Student: The site on the chaperone NapD, from Pseudomonadota, is largely a sheet of strands where greasy side chains lie among charged ones. How can a minibinder cover the former while accommodating the latter?
The target sequence: MNICGILVHAHPEGFAAVEQRLLAIPGVEVHGISEEGRAVVTLEEDDEDQMADSMLAIQRLEGVLSASMIYHQREDEEPTKEETMS
The starting binder: SNIVELPIRKDGKEKIFRLRVAGNVVKNILLAGKSMQENGLEFTVDDVLLILELYRIAKIKFGRRIGSPELEAEAERIYKEWKKQLDEFLQ

A model of the two together, with the target as the first chain:
Amino acid sequence: MNICGILVHAHPEGFAAVEQRLLAIPGVEVHGISEEGRAVVTLEEDDEDQMADSMLAIQRLEGVLSASMIYHQREDEEPTKEETMS
Amino acid sequence: SNIVELPIRKDGKEKIFRLRVAGNVVKNILLAGKSMQENGLEFTVDDVLLILELYRIAKIKFGRRIGSPELEAEAERIYKEWKKQLDEFLQ
């Protein structure tokens, strides 16, 4: 299982359509939208090849200006101590 | 821990926000900022806030998936620390 956090930018006037296109991708959730057309998106996929395909699909969606992965965690990887600000 | 220096546009002026983060997050934030710049997008306070919230949400989802309330609590703690740093910068 992989979880990605993705920051998506789109034109504000077209964002409702972009949101619908995002939600059509299996494993995608849209959590928040800024006034300037920025969306907080999570993607869950069990298969890494599927994850890469889904990320590419998000980047190529009509109306998407950019999509950047901020967070990536695999279930079979232990979080490092660097992720816990101690 | 590491410090990321983010040139953020606020009220038409560029200011440097210094954020203490974990090493892997530093790289991802810098790459996101570079990608936005290459696409002609401004990096703003709203983008920083969304990045912090995205990290929290994604880490909480991961913690719930593997049944680790410890990771959920850690995600909230880290977010609160980062949000405090941003709020201090904005004052």

Tutor: We can follow swaps in the binder, comparing each mutant with the incumbent, the best design so far. Every structure and effect on binding here is computed, not measured.

Student: Take R65N+R77M. In helix 2, R65 touches target M1 and forms salt bridges with target E44 and D46. In helix 3, R77 grazes target T84.

Tutor: Predicted binding is about unchanged, so the starting design stays. N65 keeps M1 and hydrogen-bonds to E44, while M77 has no lasting contact. Those salt bridges appear dispensable.

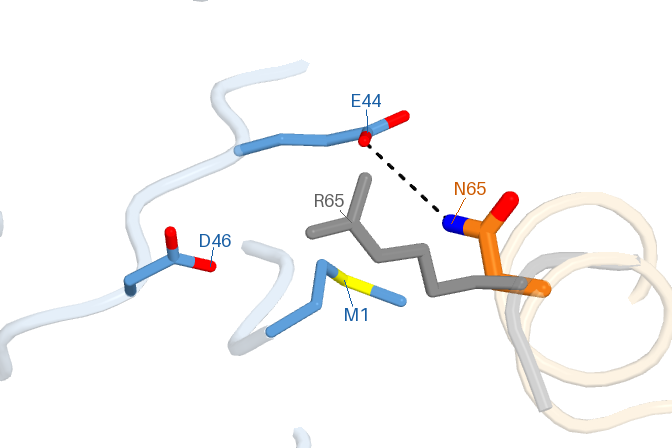
Binder R65N is shown with target M1, E44 and D46, the old side chain gray, the new one orange and the target's residues blue. The close-ups each come from a single predicted structure, whose polar contacts are dashed; a bond that most other predictions lack is treated as absent in the text.

Student: What about F62L+R65I? F62, also in helix 2, lies against target I3, Q73, R74 and E75.

Tutor: The pair is predicted to weaken binding and is dropped. L62 meets target I3, Q73 and P79, and I65 meets M1, I3 and E75. Leaving target E44 without a polar partner at position 65 may hurt, though neither swap is isolated.

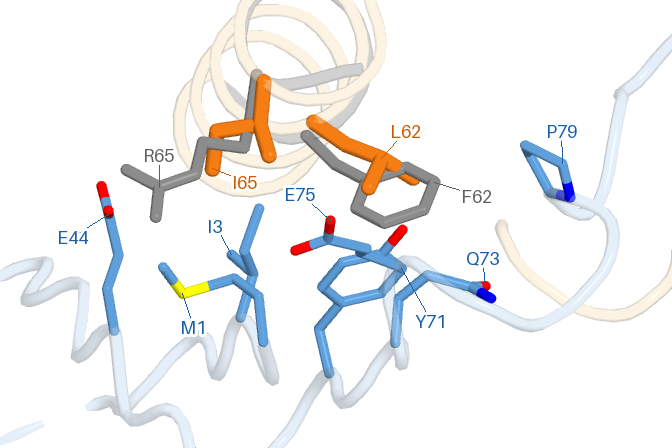
Binder F62L and R65I appear with target M1, I3, E44, Y71, Q73, E75 and P79.

Student: And G23P+D46E+A58G? G23, in helix 1, has no steady partner. In helix 2, D46 sits near the like charge of target E36, and A58 touches target Y71.

Tutor: The modelled interaction gets stronger, making this the incumbent. E46 remains near target E36 but now hydrogen-bonds to target S34 and pairs with R38. P23 makes no steady contact, and G58 only brushes target I3 and Y71. Glutamate's reach may help, but the three swaps share the credit.

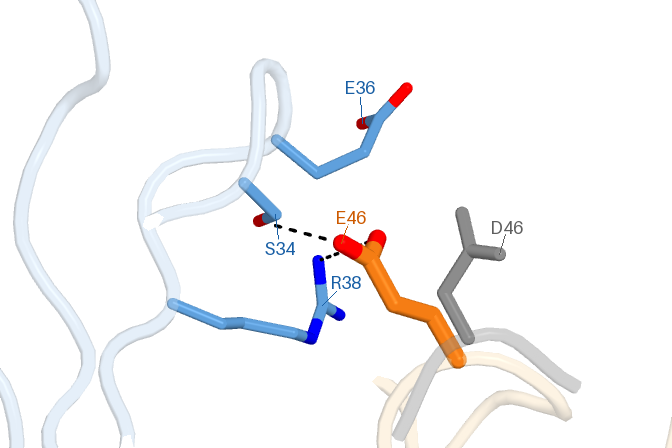
Binder D46E is drawn with target S34, E36 and R38.

Student: Consider N39W+K59I+F62Y. N39, in helix 1, skims target L65 and S66. K59, in helix 2, rests on target Y71 and hydrogen-bonds to the backbone of target T80. F62 now meets target I3, Q73, E75 and P79.

Tutor: These are predicted to impair binding and are set aside. W39 gains a hydrogen bond to target L65's backbone, and Y62 loses E75. I59 keeps Y71, but its side chain cannot hydrogen-bond to T80, which is one plausible cost.

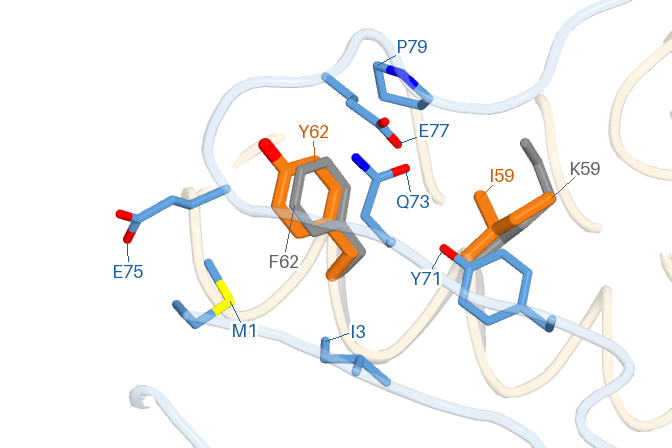
Binder F62Y and K59I are shown with target I3, Y71, Q73, E75 and P79.

Student: How does E46S+F62Y fare, given E46's links to target S34 and R38?

Tutor: Modelled binding holds roughly level, and the incumbent stays. S46 merely grazes target E36, while Y62 keeps the ring's contacts and adds hydrogen bonds to the backbone of target E75 and E77. Either the changes offset each other or neither matters much.

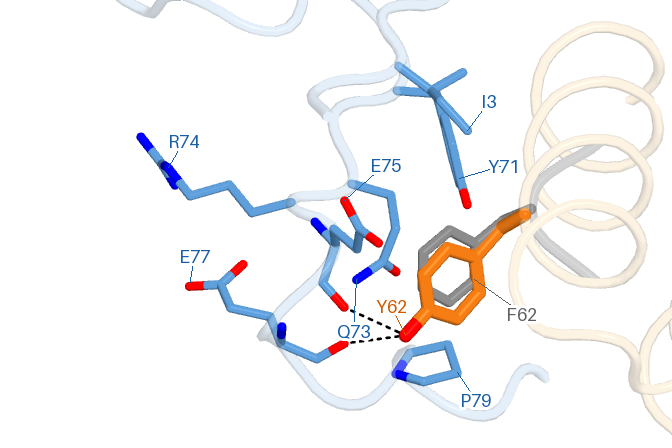
Binder F62Y appears with target I3, Y71, Q73, E75, E77 and P79.

Student: And D47Q alone? D47, in helix 2, hydrogen-bonds to target H9 and forms a salt bridge with target R38.

Tutor: It is predicted to weaken binding greatly and is discarded. Q47 still touches R38, but both polar links vanish, and binder N28, M36 and L41 lose contacts too. The carboxylate probably anchors this region by countering the arginine's charge.

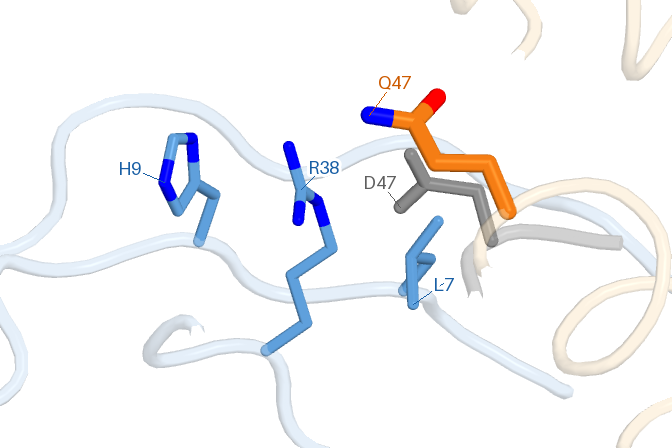
Binder D47Q is drawn with target L7, H9 and R38.

Student: What of F62S, which removes the ring lying on target I3, Q73, E75 and P79?

Tutor: Predicted binding hardly moves, so it is not adopted. S62 hydrogen-bonds to target Y71 and retains P79, while binder K61 picks up target I3. Such adjustments may compensate for the ring.

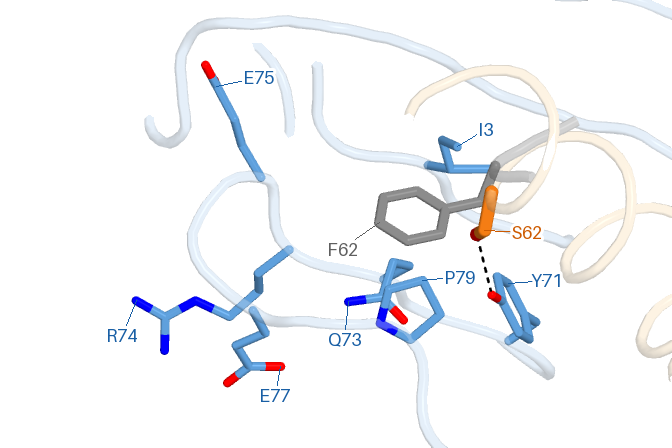
Binder F62S is shown with target I3, Y71, Q73, E75 and P79.

Student: Next is M36Y+L54A. M36, in helix 1, touches target H9. L54, in helix 2, covers target G5, I6, V40 and I70.

Tutor: The pair is predicted to improve binding and is carried forward. Y36 lies against target L7, H9 and S66 and hydrogen-bonds to H9, while binder D47 loses its own bond to that histidine. A54 keeps V40 and I70, and binder I57 gains V40. Tyrosine may suit this partly polar patch, and alanine may let the helix settle closer; their shares are unknown.

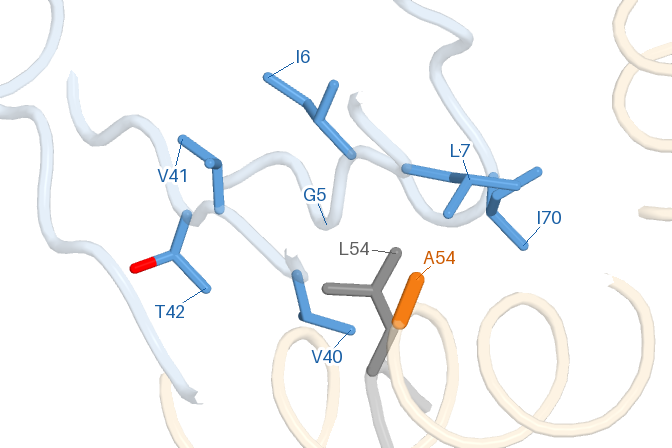
Binder L54A appears with target G5, I6, L7, V40 and I70.

Student: What about D47R+I57W? D47 still pairs with target R38, and I57, in helix 2, touches target H31 and V40.

Tutor: The modelled interaction gets weaker, so both are dropped. R47 puts a positive charge beside R38, and W57 finds no additional partner. Trading attraction for repulsion is a likely cause, though tryptophan's bulk could contribute.

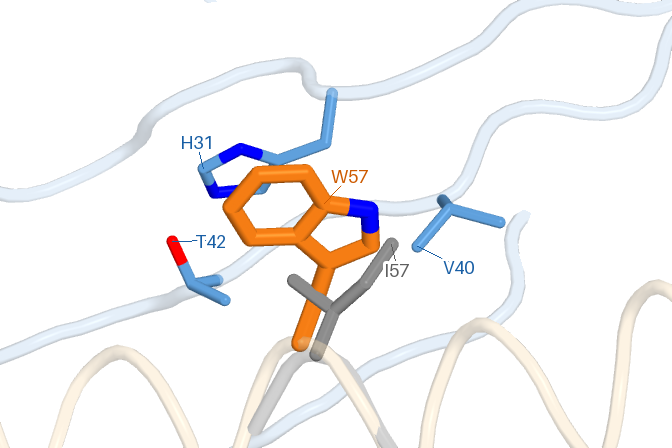
Binder I57W is drawn with target H31, V40 and T42.

Student: And V21E+E74P? V21, in strand 2, brushes target T84. E74, in helix 3, touches target K81 and hydrogen-bonds to the backbone of target E82.

Tutor: They are predicted to impair binding severely and are rejected. E21 just skims target S86, and P74 target E83. Besides losing E74's contacts, the proline may disrupt its helix, although V21E cannot be cleared.

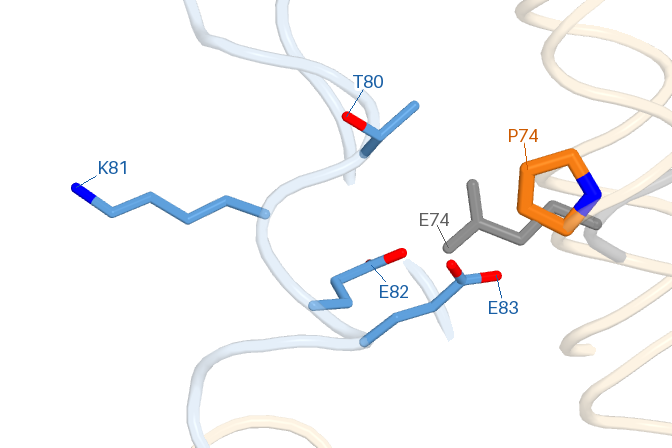
Binder E74P is shown with target T80, K81, E82 and E83.

Student: Take N28I+A54D+F62E. N28, in helix 1, touches target M69 and I70 and hydrogen-bonds to I70's backbone. A54 faces target V40 and I70, and F62 spans target I3, Y71, Q73, R74, E75 and P79.

Tutor: Predicted binding gets far weaker, and the incumbent stays. The mutant cannot be placed reliably on the target, so its contacts are unknown. Burying aspartate against greasy residues could be costly, as could losing N28's hydrogen bond or putting glutamate near target E75.

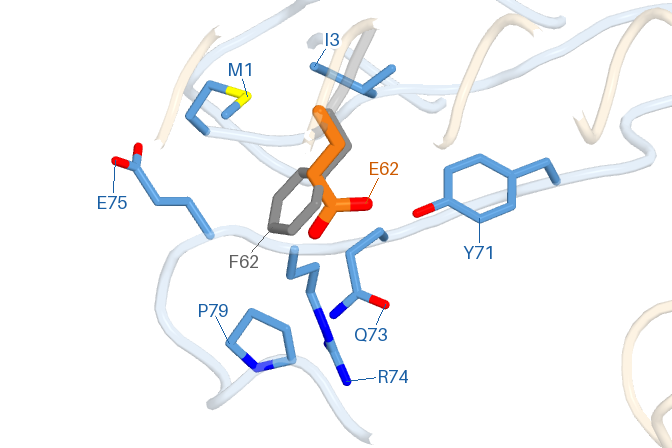
Binder F62E, laid onto the earlier design's pose, appears with target I3, Y71, Q73, R74, E75 and P79.

Student: How about I78E? I78, in helix 3, leans on target E82.

Tutor: The modelled interaction is about as strong as before, and the swap is not kept. E78 has no steady partner, suggesting the old contact contributes little.

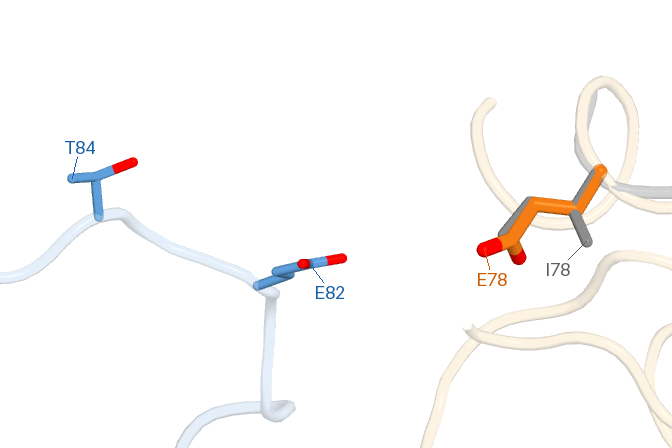
Binder I78E is drawn with target E82 and T84.

Student: And K61R? K61, in helix 2, touches target I3, hydrogen-bonds to target T42 and pairs with target E29.

Tutor: This is predicted to strengthen binding and joins the incumbent. R61 keeps those partners, adding a salt bridge to target E44 and hydrogen bonds to the backbone of target G27 and T42. Arginine's broad guanidinium group can probably serve more of this acidic patch at once than lysine's amine.

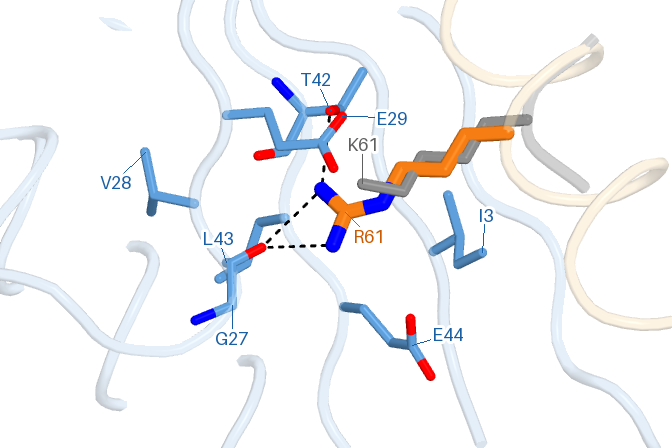
Binder K61R is shown with target I3, G27, E29, T42 and E44.

Student: What happens with K59G+E74Q? K59 still holds target Y71 and T80, and E74 touches target K81.

Tutor: The modelled interaction gets weaker, and neither is retained. G59 scarcely reaches Y71, Q74 has no lasting contact, and binder A22 and Y55 let go of target E82. Either swap could loosen the hold on the target's tail.

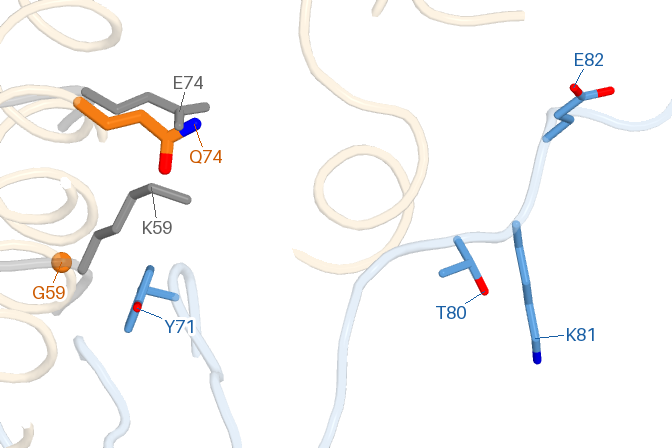
Binder E74Q and K59G appear with target Y71, T80, K81 and E82.

Student: Consider Q37R+L50K. Q37, in helix 1, has no steady target contact. L50, in helix 2, lies on target L7, R38 and V40.

Tutor: Together they are predicted to improve binding, giving a new incumbent. K50 keeps those neighbors and adds target A39, while R37 stays out of contact. Binder N24 gains a hydrogen bond to target T80, but binder E46 loses its salt bridge to R38. Lysine's hydrocarbon stem may stand in for leucine, yet the contacts do not clearly explain the gain.

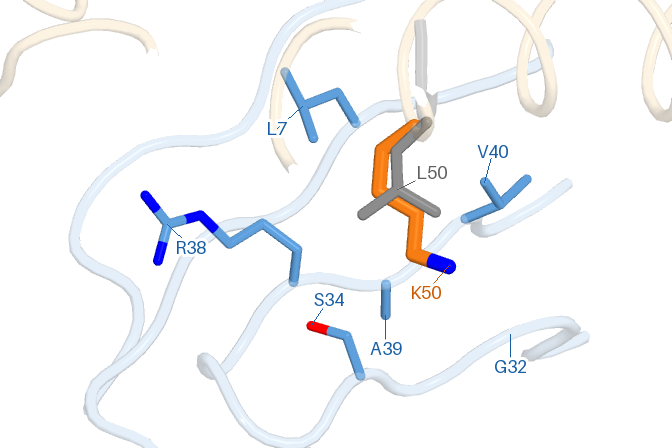
Binder L50K is drawn with target L7, R38, A39 and V40.

Student: And K59V+F62S? K59 has the same partners, and F62 now touches target M1, I3, Q73, R74 and E75.

Tutor: The pair is predicted to weaken binding and is dropped. V59 keeps target Y71 but loses T80, while S62 hydrogen-bonds to Y71 and touches target Q73 and P79. Since F62S alone is neutral in an earlier design, suspicion falls on losing the lysine.

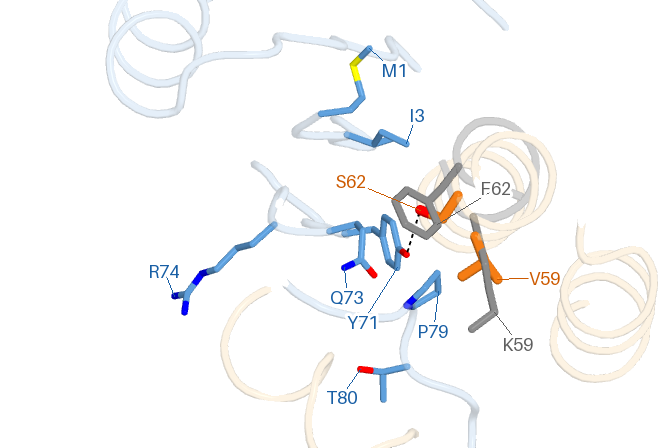
Binder F62S and K59V are shown with target I3, Y71, Q73, P79 and T80.

Student: What about I66V? I66, in helix 2, rests against target E75.

Tutor: Predicted binding is essentially steady, so the incumbent remains. V66 only grazes target M1 and E75, suggesting that this contact is peripheral.

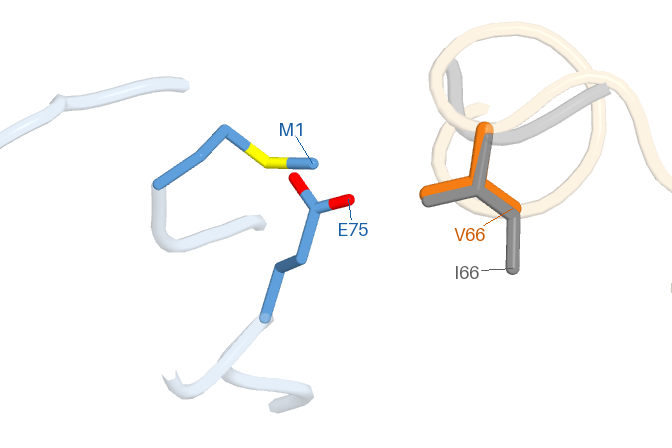
Binder I66V appears with target M1 and E75.

Student: And F62Y+E81D? F62 sits as before, and E81, in helix 3, brushes target T84 and M85.

Tutor: The modelled interaction changes little, and neither swap is taken up. Y62 touches target M1, I3, Y71 and Q73, while D81 has no steady partner. The ring seems to trade neighbors without net benefit.

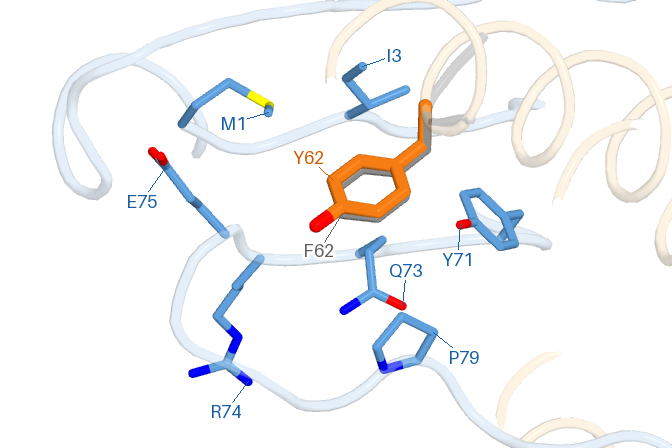
Binder F62Y is drawn with target M1, I3, Y71, Q73, R74 and E75.

Student: Which design comes out best overall?

Tutor: The one carrying G23P+M36Y+Q37R+D46E+L50K+L54A+A58G+K61R. It has a confidently modelled interface and is predicted to bind far more strongly than the start.
Its sequence: SNIVELPIRKDGKEKIFRLRVAPNVVKNILLAGKSYRENGLEFTVEDVLKILEAYRIGKIRFGRRIGSPELEAEAERIYKEWKKQLDEFLQ

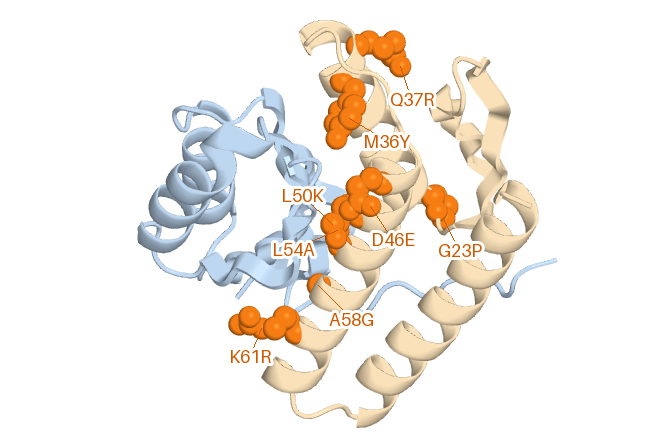
The final complex shows the target in pale blue and the binder in pale orange, with side chains that differ from the start as orange spheres.

Student: So what does this target want from a binder?

Tutor: The predictions favor a helix with an uncharged core and matched charges on either side. Binder I51, A54 and I57 cover target L7, V40 and I70. Single swaps give the clearest support to aspartate at binder position 47, facing target R38, and arginine at 61, facing target E29 and E44.

Evidence from combined swaps favors tyrosine at binder position 36 against target H9, alanine at 54, a long side chain such as lysine at 50, and lysine at 59 reaching target Y71 and T80. Binder N28 supplies a hydrogen bond to target I70's backbone, while positions 62, 66 and 78 tolerate some change.

The predictions argue against neutralizing or reversing the charge at binder position 47 and, less directly, against an acid at 54, a nonpolar residue at 59 or proline at 74.